Biochemist: The target is mitochondrial pyruvate dehydrogenase E1 component subunit beta-2, with this sequence: MSVITYRDAVSSVLREALDQDERVFLMGEDIGPYGGAFAVTKGFWEQYGKRRIKDSPLAESVIVGAGVGAAMAGLRPVVELMTINFSLLAMDQIVNHAAKIRYMSGGQFSIPLIIRTVTGAGASVGATHSQSFEGWYASVPGLTVVTPSTPRDVIGLFRSCRDLSDPVMFVEHILLYGTRGEAPDSGDFRIPIGQADLRRTGGDITLCGYSRMALVAEQAADILTREGIEADVIDLRCLRPWICKRSSPRSRKRTAP

The starting minibinder is: HDERERLLERIIKILAEILGDDDEDLAEEMDGIVIRFKDGDDDRVIYFGNPDFRDLFEDFFNN

Predicted starting complex, target first:
Amino acid sequence: MSVITYRDAVSSVLREALDQDERVFLMGEDIGPYGGAFAVTKGFWEQYGKRRIKDSPLAESVIVGAGVGAAMAGLRPVVELMTINFSLLAMDQIVNHAAKIRYMSGGQFSIPLIIRTVTGAGASVGATHSQSFEGWYASVPGLTVVTPSTPRDVIGLFRSCRDLSDPVMFVEHILLYGTRGEAPDSGDFRIPIGQADLRRTGGDITLCGYSRMALVAEQAADILTREGIEADVIDLRCLRPWICKRSSPRSRKRTAP
Amino acid sequence: HDERERLLERIIKILAEILGDDDEDLAEEMDGIVIRFKDGDDDRVIYFGNPDFRDLFEDFFNN
Repeated sequence: MSVITYRDAVSSVLREALDQDERVFLMGEDIGPYGGAFAVTKGFWEQYGKRRIKDSPLAESVIVGAGVGAAMAGLRPVVELMTINFSLLAMDQIVNHAAKIRYMSGGQFSIPLIIRTVTGAGASVGATHSQSFEGWYASVPGLTVVTPSTPRDVIGLFRSCRDLSDPVMFVEHILLYGTRGEAPDSGDFRIPIGQADLRRTGGDITLCGYSRMALVAEQAADILTREGIEADVIDLRCLRPWICKRSSPRSRKRTAP
Repeated sequence: HDERERLLERIIKILAEILGDDDEDLAEEMDGIVIRFKDGDDDRVIYFGNPDFRDLFEDFFNN
């Protein structure tokens, strides 16, 4: 059992992907010698070289478009959009190309593209749009959107995302990079896409969130317990798709079609 | 109604304290959290965050 940072969990699964599958390459701005804006790829250039770590000052739309093309050609690109607000510059490529090619081609093509990006990066793009952009992408058919909250969830979800044949937005959070948590013991550990996590059980109330807010909810539950109030804490982990599994007696209800 | 409202106020205060004393807009910091609790035989659901994404959480709790 080891305790690692969220940042190191991301770095570790990227190294694992590069080591296990020669089709994998990373692409993004400043991810080469610089090691990425958030230091996730520090040392990768020296270890894997420029064929596997494609450091380019490409515009966001070009990065995603090249990723779509590479995925169609049989590679497994992992592209980075430095922060999620910059994904707006590539929205057409994400929504109208990556997410729709399987449908538009009648199932002939799949797009195993992973798009890493970061939310929570300080000041919003404006007062009227200071909220999460990952929620917008959760409404896009054909796109998987995951929002890991812990090092364990980073590792388990990323491994599951590598098994997918359709595009993924893997949304990290800037305020989580320094947080610590247990790494899984097994190299085979995976978290099923779409399953929420019951992080804490209680019977009085339910707090549900994702990413940083799932951790905030857990902290709130700790305080509430000391005041005699027992809260369930549910971490969505995945905004699209999700399979509703409820641990509390009131939330176990599932309606038939 | 007063006991349930006091609980909600306490939860909000706790969340605000965890999110810190900085000058940031509290509503933006609380984006993406839902509180669900019993109100009689019904569940009461309170969403904090961008109203445009409220349906995401509503479907989760109703399904």

Where does it sit?

Structural biologist: Its first helix lies against the target helix running through Val216 to Glu227. Its first strand pairs with the target strand at Thr206 and Cys208, and its third helix reaches the target's Tyr210, Leu236 and Trp242. These structures, like every effect on binding, are computed and not measured.

Biochemist: The first step changes the binder's isoleucine 11 to arginine, methionine 30 to leucine, aspartate 31 to histidine and isoleucine 33 to leucine. Ile11 packs on the target's Ile205 and Leu224, and Ile33 on Met213 and Ala217; the others only graze the target. What is the predicted consequence?

Structural biologist: Decline, and a large one, with no reliable pose. A charge in Ile11's greasy seat is a plausible cause, but no change is isolated. The starting design remains the incumbent, our best so far.

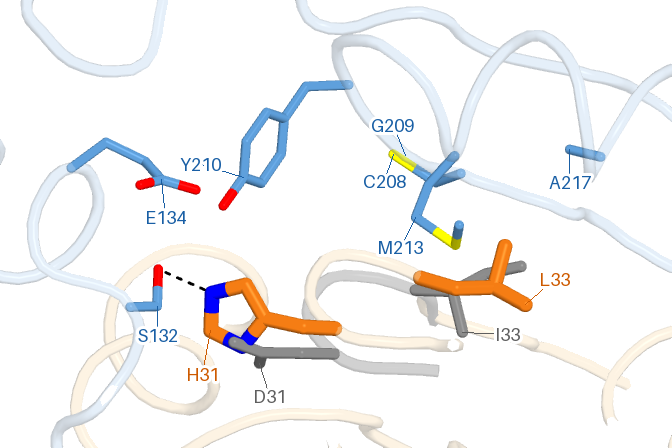
Aspartate 31 to histidine and isoleucine 33 to leucine near Met213 and Ala217, with old side chains gray, new ones orange and target residues blue. These views use one predicted model apiece and draw its polar contacts as dashes; the discussion ignores those that don't recur across predictions.

Biochemist: Rate phenylalanine 53 to leucine: helps, hurts or neutral? The third-helix ring rests on the target's Ser132 and Gly135.

Structural biologist: Neutral, as predicted, so it is dropped. Leucine keeps those contacts and adds Tyr210, while the binder's Gly32 gains a backbone hydrogen bond to Tyr210. The ring seems dispensable.

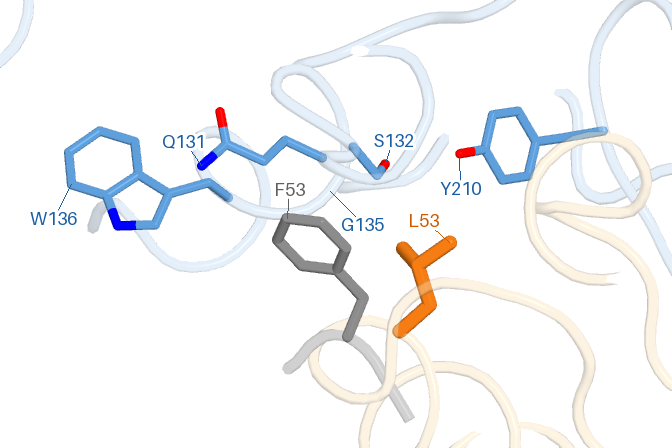
Phenylalanine 53 to leucine beside the target's Ser132, Gly135 and Tyr210.

Biochemist: Now take phenylalanine 53 to leucine with aspartate 2 to glutamate, aspartate 31 to glutamate and isoleucine 35 to valine. Asp2 has no steady contact, Asp31 brushes the target's Met213, and Ile35 packs on Leu207. Is association disrupted?

Structural biologist: No, it is predicted to be unaffected, though the pose shifts. Valine still reaches Leu207. Glu31 hydrogen-bonds to the target's His173 but approaches the like charge of Glu134, perhaps cancelling the benefit.

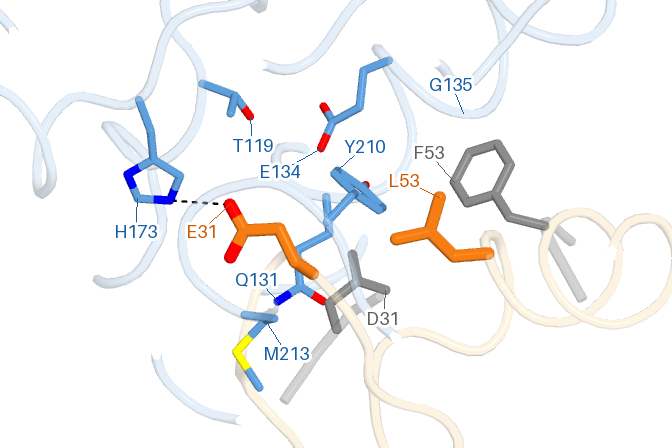
Aspartate 31 to glutamate and phenylalanine 53 to leucine near the target's Glu134, His173 and Tyr210.

Biochemist: Is binding better with glutamate 28 to methionine, methionine 30 to phenylalanine, arginine 36 to glutamine and phenylalanine 60 to tryptophan? On the target, Glu28 touches Ser130, Met30 grazes Met213, Arg36 bonds to Thr206, and Phe60 packs on Ala196, Leu236 and Trp242.

Structural biologist: No, about the same in the prediction. Gln36 keeps the backbone bond and Trp60 still covers Leu236 and Trp242, which may be enough.

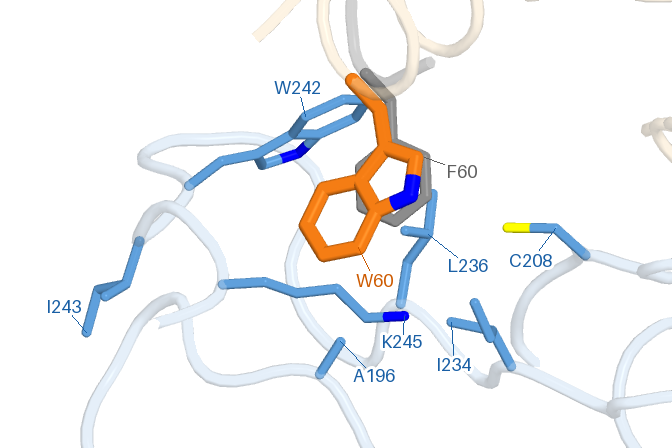
Phenylalanine 60 to tryptophan among the target's Ala196, Leu236 and Trp242.

Biochemist: Leu15, in the first helix, just reaches the target's Val216 and Ala220. With leucine 15 to methionine, does the binder hold on differently?

Structural biologist: Not really; the modelled hold is as before. Methionine packs on both, plus Leu207 and Ala217. It apparently suits this nonpolar patch without outdoing leucine.

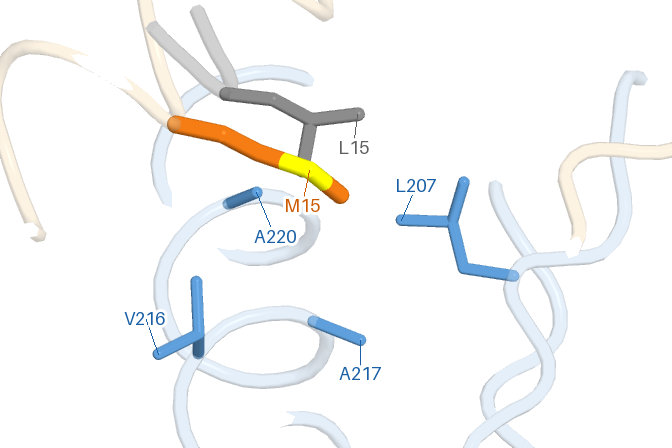
Leucine 15 to methionine facing the target's Leu207, Val216, Ala217 and Ala220.

Biochemist: Next come glutamate 28 to lysine, glutamate 29 to aspartate, methionine 30 to tyrosine and aspartate 43 to serine. Glu28 touches the target's Ser130, Glu29 and Met30 skim Met213, and Asp43 has no steady partner. The predicted effect?

Structural biologist: None. Lys28 leaves Ser130, and Asp29 and Tyr30 only brush the target. The second helix probably contributes little in this pose.

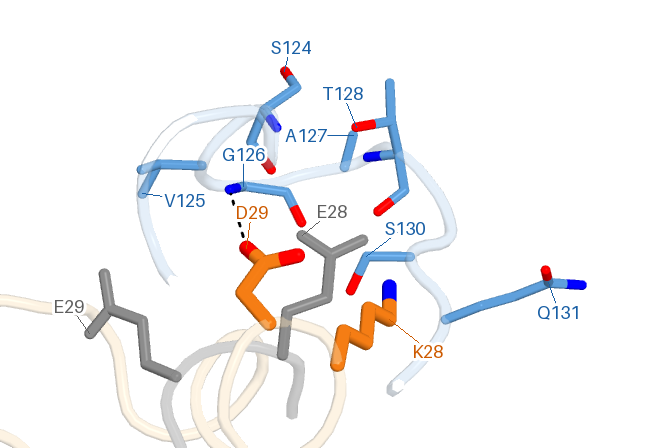
Glutamate 29 to aspartate and glutamate 28 to lysine near the target's Ser124, Thr128 and Ser130.

Biochemist: How do you rate arginine 10 to lysine, isoleucine 33 to valine, valine 34 to lysine and aspartate 43 to asparagine? Arg10 forms a salt bridge with the target's Glu227, Ile33 packs on Met213 and Ala217, Val34 pairs with Cys208, and Asp43 is free.

Structural biologist: The set is predicted to hurt, and no pose is trustworthy. It may weaken the salt bridge or unsettle the strand; I can't separate those. The starting design is still the incumbent.

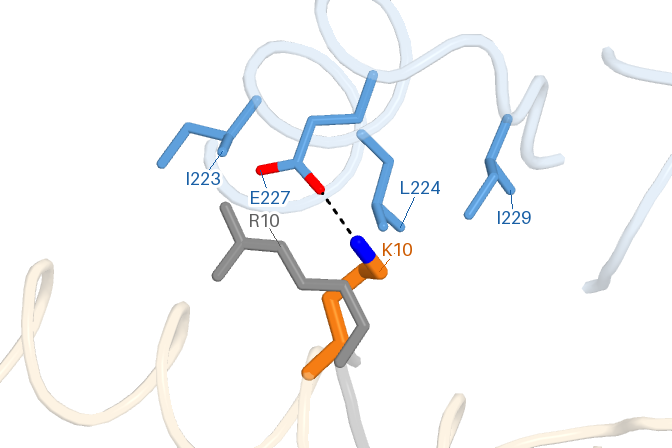
Arginine 10 to lysine near the target's Ile223 and Glu227.

Biochemist: Back to the ring on the target's Ser132 and Gly135. Does phenylalanine 53 to tyrosine disrupt association?

Structural biologist: No, the computed association is unaffected. Tyrosine hydrogen-bonds to Ser132, Tyr210 and the backbone of Gly135. Those bonds may only replace ones made with water.

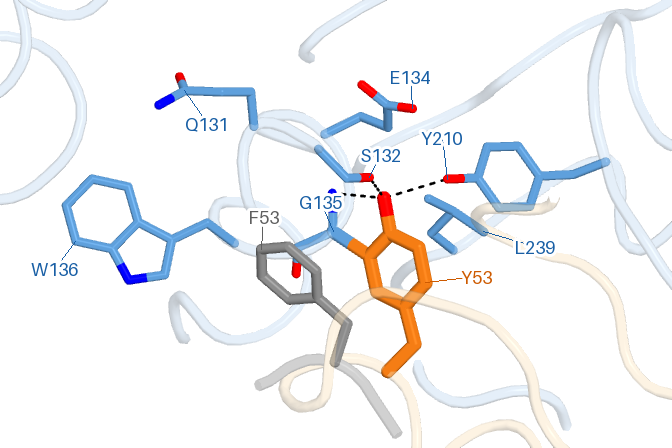
Phenylalanine 53 to tyrosine among the target's Ser132, Gly135 and Tyr210.

Biochemist: Is binding better with leucine 15 to serine, aspartate 43 to glutamine, phenylalanine 53 to leucine and phenylalanine 60 to aspartate? Leu15 skims the target's Val216 and Ala220, Asp43 is free, Phe53 meets Ser132 and Gly135, and Phe60 covers Ala196, Leu236 and Trp242.

Structural biologist: No, it is predicted to be worse. Asp60 merely grazes Trp242. Since Leu53 was tolerated alone, I suspect the polar residues at 60 and 15, both facing nonpolar surface.

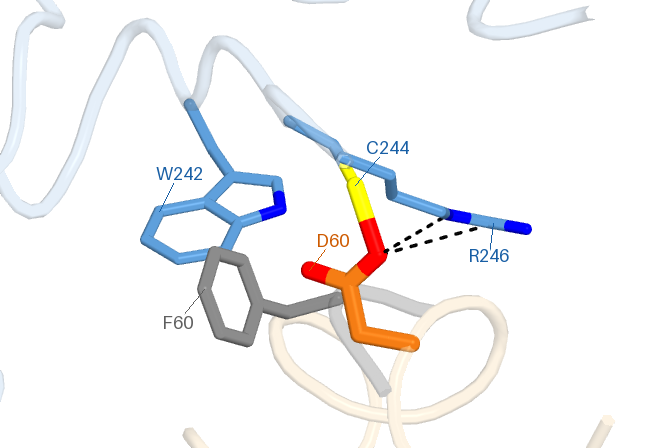
Phenylalanine 60 to aspartate near the target's Trp242, with the old binder laid onto the new pose.

Biochemist: Consider aspartate 31 to glycine, isoleucine 35 to valine, phenylalanine 53 to alanine and leucine 56 to isoleucine. On the target, Asp31 brushes Gln131, Ser132 and Met213, Ile35 packs on Leu207, Phe53 on Ser132 and Gly135, and Leu56 on Leu239. Does the hold change?

Structural biologist: Yes, it is predicted to hold on better, and all four changes enter the new incumbent. Ile56 adds Gly135 and Ala138, Val35 keeps Leu207, and the binder's Met30 now meets His173. Smaller residues at 31 and 53 may let the binder settle closer, but no single change earns the credit.

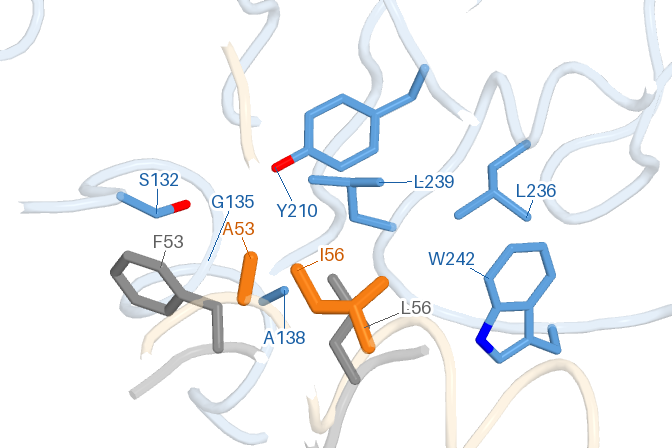
Leucine 56 to isoleucine and phenylalanine 53 to alanine near the target's Gly135, Ala138 and Leu239.

Biochemist: From there, try leucine 15 to lysine, glutamate 29 to proline, arginine 36 to lysine and tyrosine 47 to arginine. Leu15 skims the target's Val216 and Ala220, Glu29 now has a salt bridge to Arg212, Arg36 pairs with Thr206, and Tyr47 is free. What is the predicted consequence?

Structural biologist: Decline. Lys36 keeps the backbone bond, but Pro29 loses the salt bridge and may distort its helix, while Lys15 brings charge to a nonpolar patch. Either could be responsible.

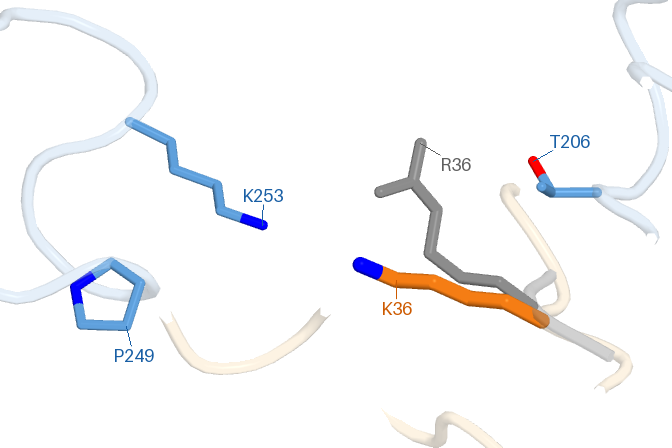
Arginine 36 to lysine beside the target's Thr206.

Biochemist: Rate glutamate 29 to aspartate, phenylalanine 37 to arginine, alanine 53 to phenylalanine and phenylalanine 57 to valine. Glu29 pairs with the target's Arg212, Phe37 packs on Ile205, Ala53 grazes Ser132 and Tyr210, and Phe57 covers Cys208 through Tyr210 and Leu236.

Structural biologist: It hurts in the prediction, and the pose shifts. The salt bridge goes, and Arg37 and Val57 make only glancing contact. Phe53 takes up some of Phe57's partners, apparently without making up for the losses.

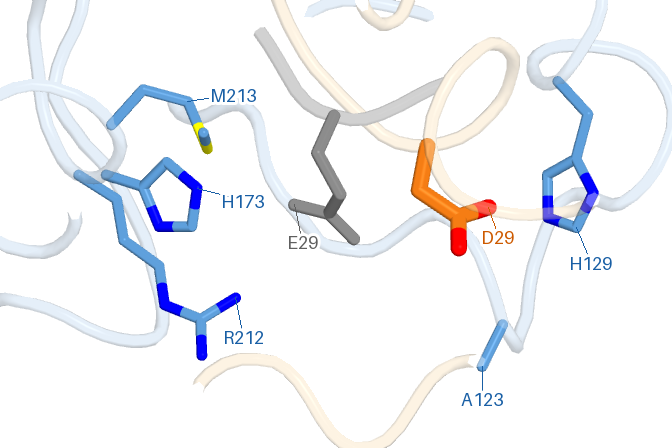
Glutamate 29 to aspartate near the target's His173 and Arg212.

Biochemist: Is association disrupted by valine 34 to threonine, arginine 36 to tyrosine, alanine 53 to leucine and phenylalanine 61 to isoleucine? Val34 and Arg36 pair with the target strand, Ala53 grazes Ser132 and Tyr210, and Phe61 packs on Cys208.

Structural biologist: Yes, disruption is predicted. The strand pairing survives, but Ile61 has no steady contact and the binder's Ile56 loses Leu239. Looser third-helix packing is a possible reason.

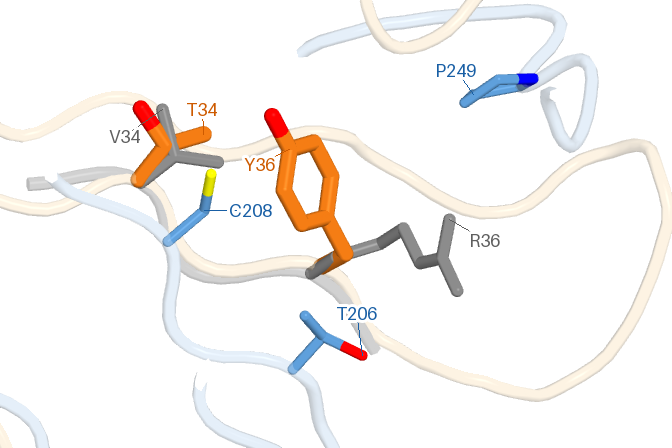
Arginine 36 to tyrosine and valine 34 to threonine along the target's Thr206 and Cys208.

Biochemist: Does arginine 36 to phenylalanine, alone, give better binding? Its backbone bonds to the target's Thr206.

Structural biologist: No, about the same is predicted. The bond persists, as with glutamine, lysine and tyrosine, and the ring packs on Thr206. The backbone seems to matter most here.

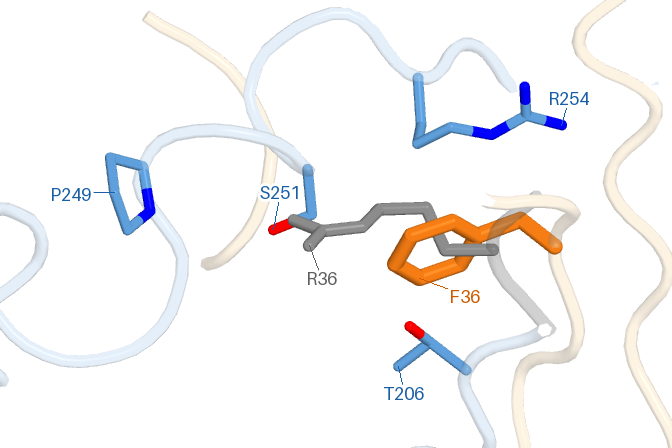
Arginine 36 to phenylalanine near the target's Thr206 and Pro249.

Biochemist: With only leucine 15 to lysine, at that light contact with the target's Val216 and Ala220, is the hold different?

Structural biologist: Yes, the modelled binder loses hold, by a large margin. Lysine packs on Met213 instead. Given that methionine was tolerated, burying a charge is the likely cost, or else leucine supports the binder's own fold.

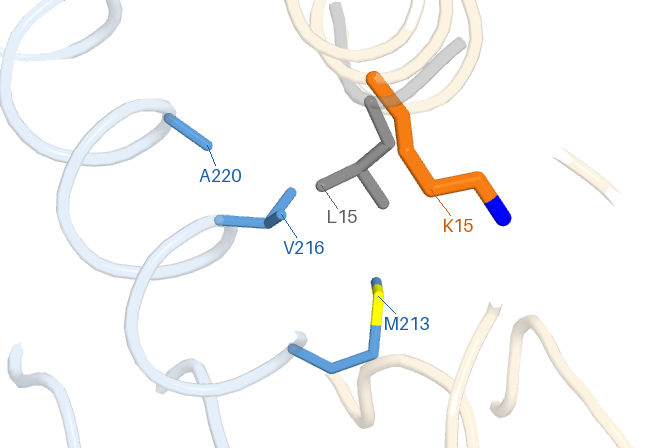
Leucine 15 to lysine near the target's Met213, Val216 and Ala220.

Biochemist: Now isoleucine 18 to glutamate, glutamate 29 to alanine, isoleucine 56 to valine and phenylalanine 60 to alanine. On the target, Ile18 packs from Val216 to Ile223, Glu29 pairs with Arg212, Ile56 meets Gly135, Ala138 and Leu239, and Phe60 covers Ala196, Ile234, Leu236 and Trp242. A verdict on the prediction?

Structural biologist: Decline. Glu18 keeps only Gln219, Ala60 only Trp242, Val56 loses Ala138, and the salt bridge goes. The lost nonpolar packing probably adds up. The incumbent stays.

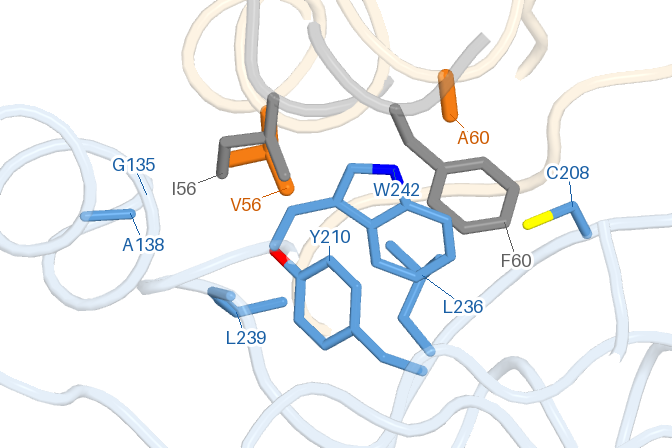
Isoleucine 56 to valine and phenylalanine 60 to alanine near the target's Ala138, Leu236 and Trp242.

Biochemist: And glycine 32 to alanine: helps, hurts or neutral? Gly32, in the first strand, lightly touches the target's Gly209 and Met213.

Structural biologist: It is predicted to help, and it is kept. Ala32 packs on Tyr210 and forms a backbone hydrogen bond with it, while the binder's Glu29 gains bonds to Gly122 and His173. Glycine also made that Tyr210 bond in the Leu53 variant without benefit, so the methyl's packing or a stiffer strand may be what counts.

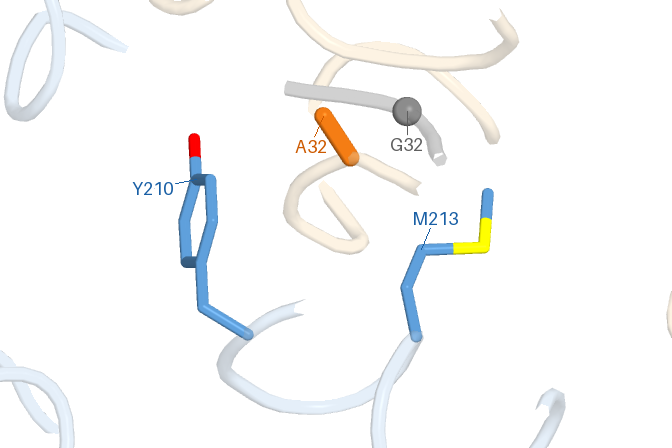
Glycine 32 to alanine beside the target's Tyr210 and Met213.

Biochemist: Which design is best overall?

Structural biologist: That one, with Gly31, Ala32, Val35, Ala53 and Ile56. It is predicted to bind far better than the start, with a confidently modelled interface. Its sequence is: HDERERLLERIIKILAEILGDDDEDLAEEMGAIVVRFKDGDDDRVIYFGNPDARDIFEDFFNN

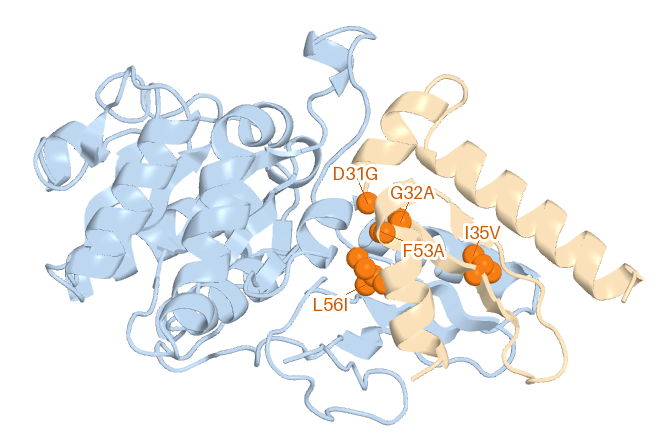
The final complex, target pale blue and binder pale orange, with side chains that differ from the start as orange spheres.

Biochemist: So what does this target want?

Structural biologist: The predictions favor a binder strand whose backbone at 32, 34 and 36 pairs with the target's Tyr210, Cys208 and Thr206, with alanine at 32 and considerable side-chain freedom at 36. They favor nonpolar binder residues at 11, 14, 15 and 18 against the target helix, and at 33, 35 and 37 along the strand. The best design also has isoleucine at 56, aromatic rings at 57, 60 and 61 around the target's Cys208 and Leu236, Arg10 and Lys38 paired with the target's Glu227 and Asp232, and Glu29 and Met30 against its His173. Small residues suffice at 31 and 53, and extra hydrogen bonds at 53 bring no predicted gain.

Avoid lysine at 15, the clearest liability. Charges at 11, 18, 37 or 60 and smaller replacements for the third-helix rings at 57, 60 and 61 also look unfavorable, though that evidence comes only from combined changes.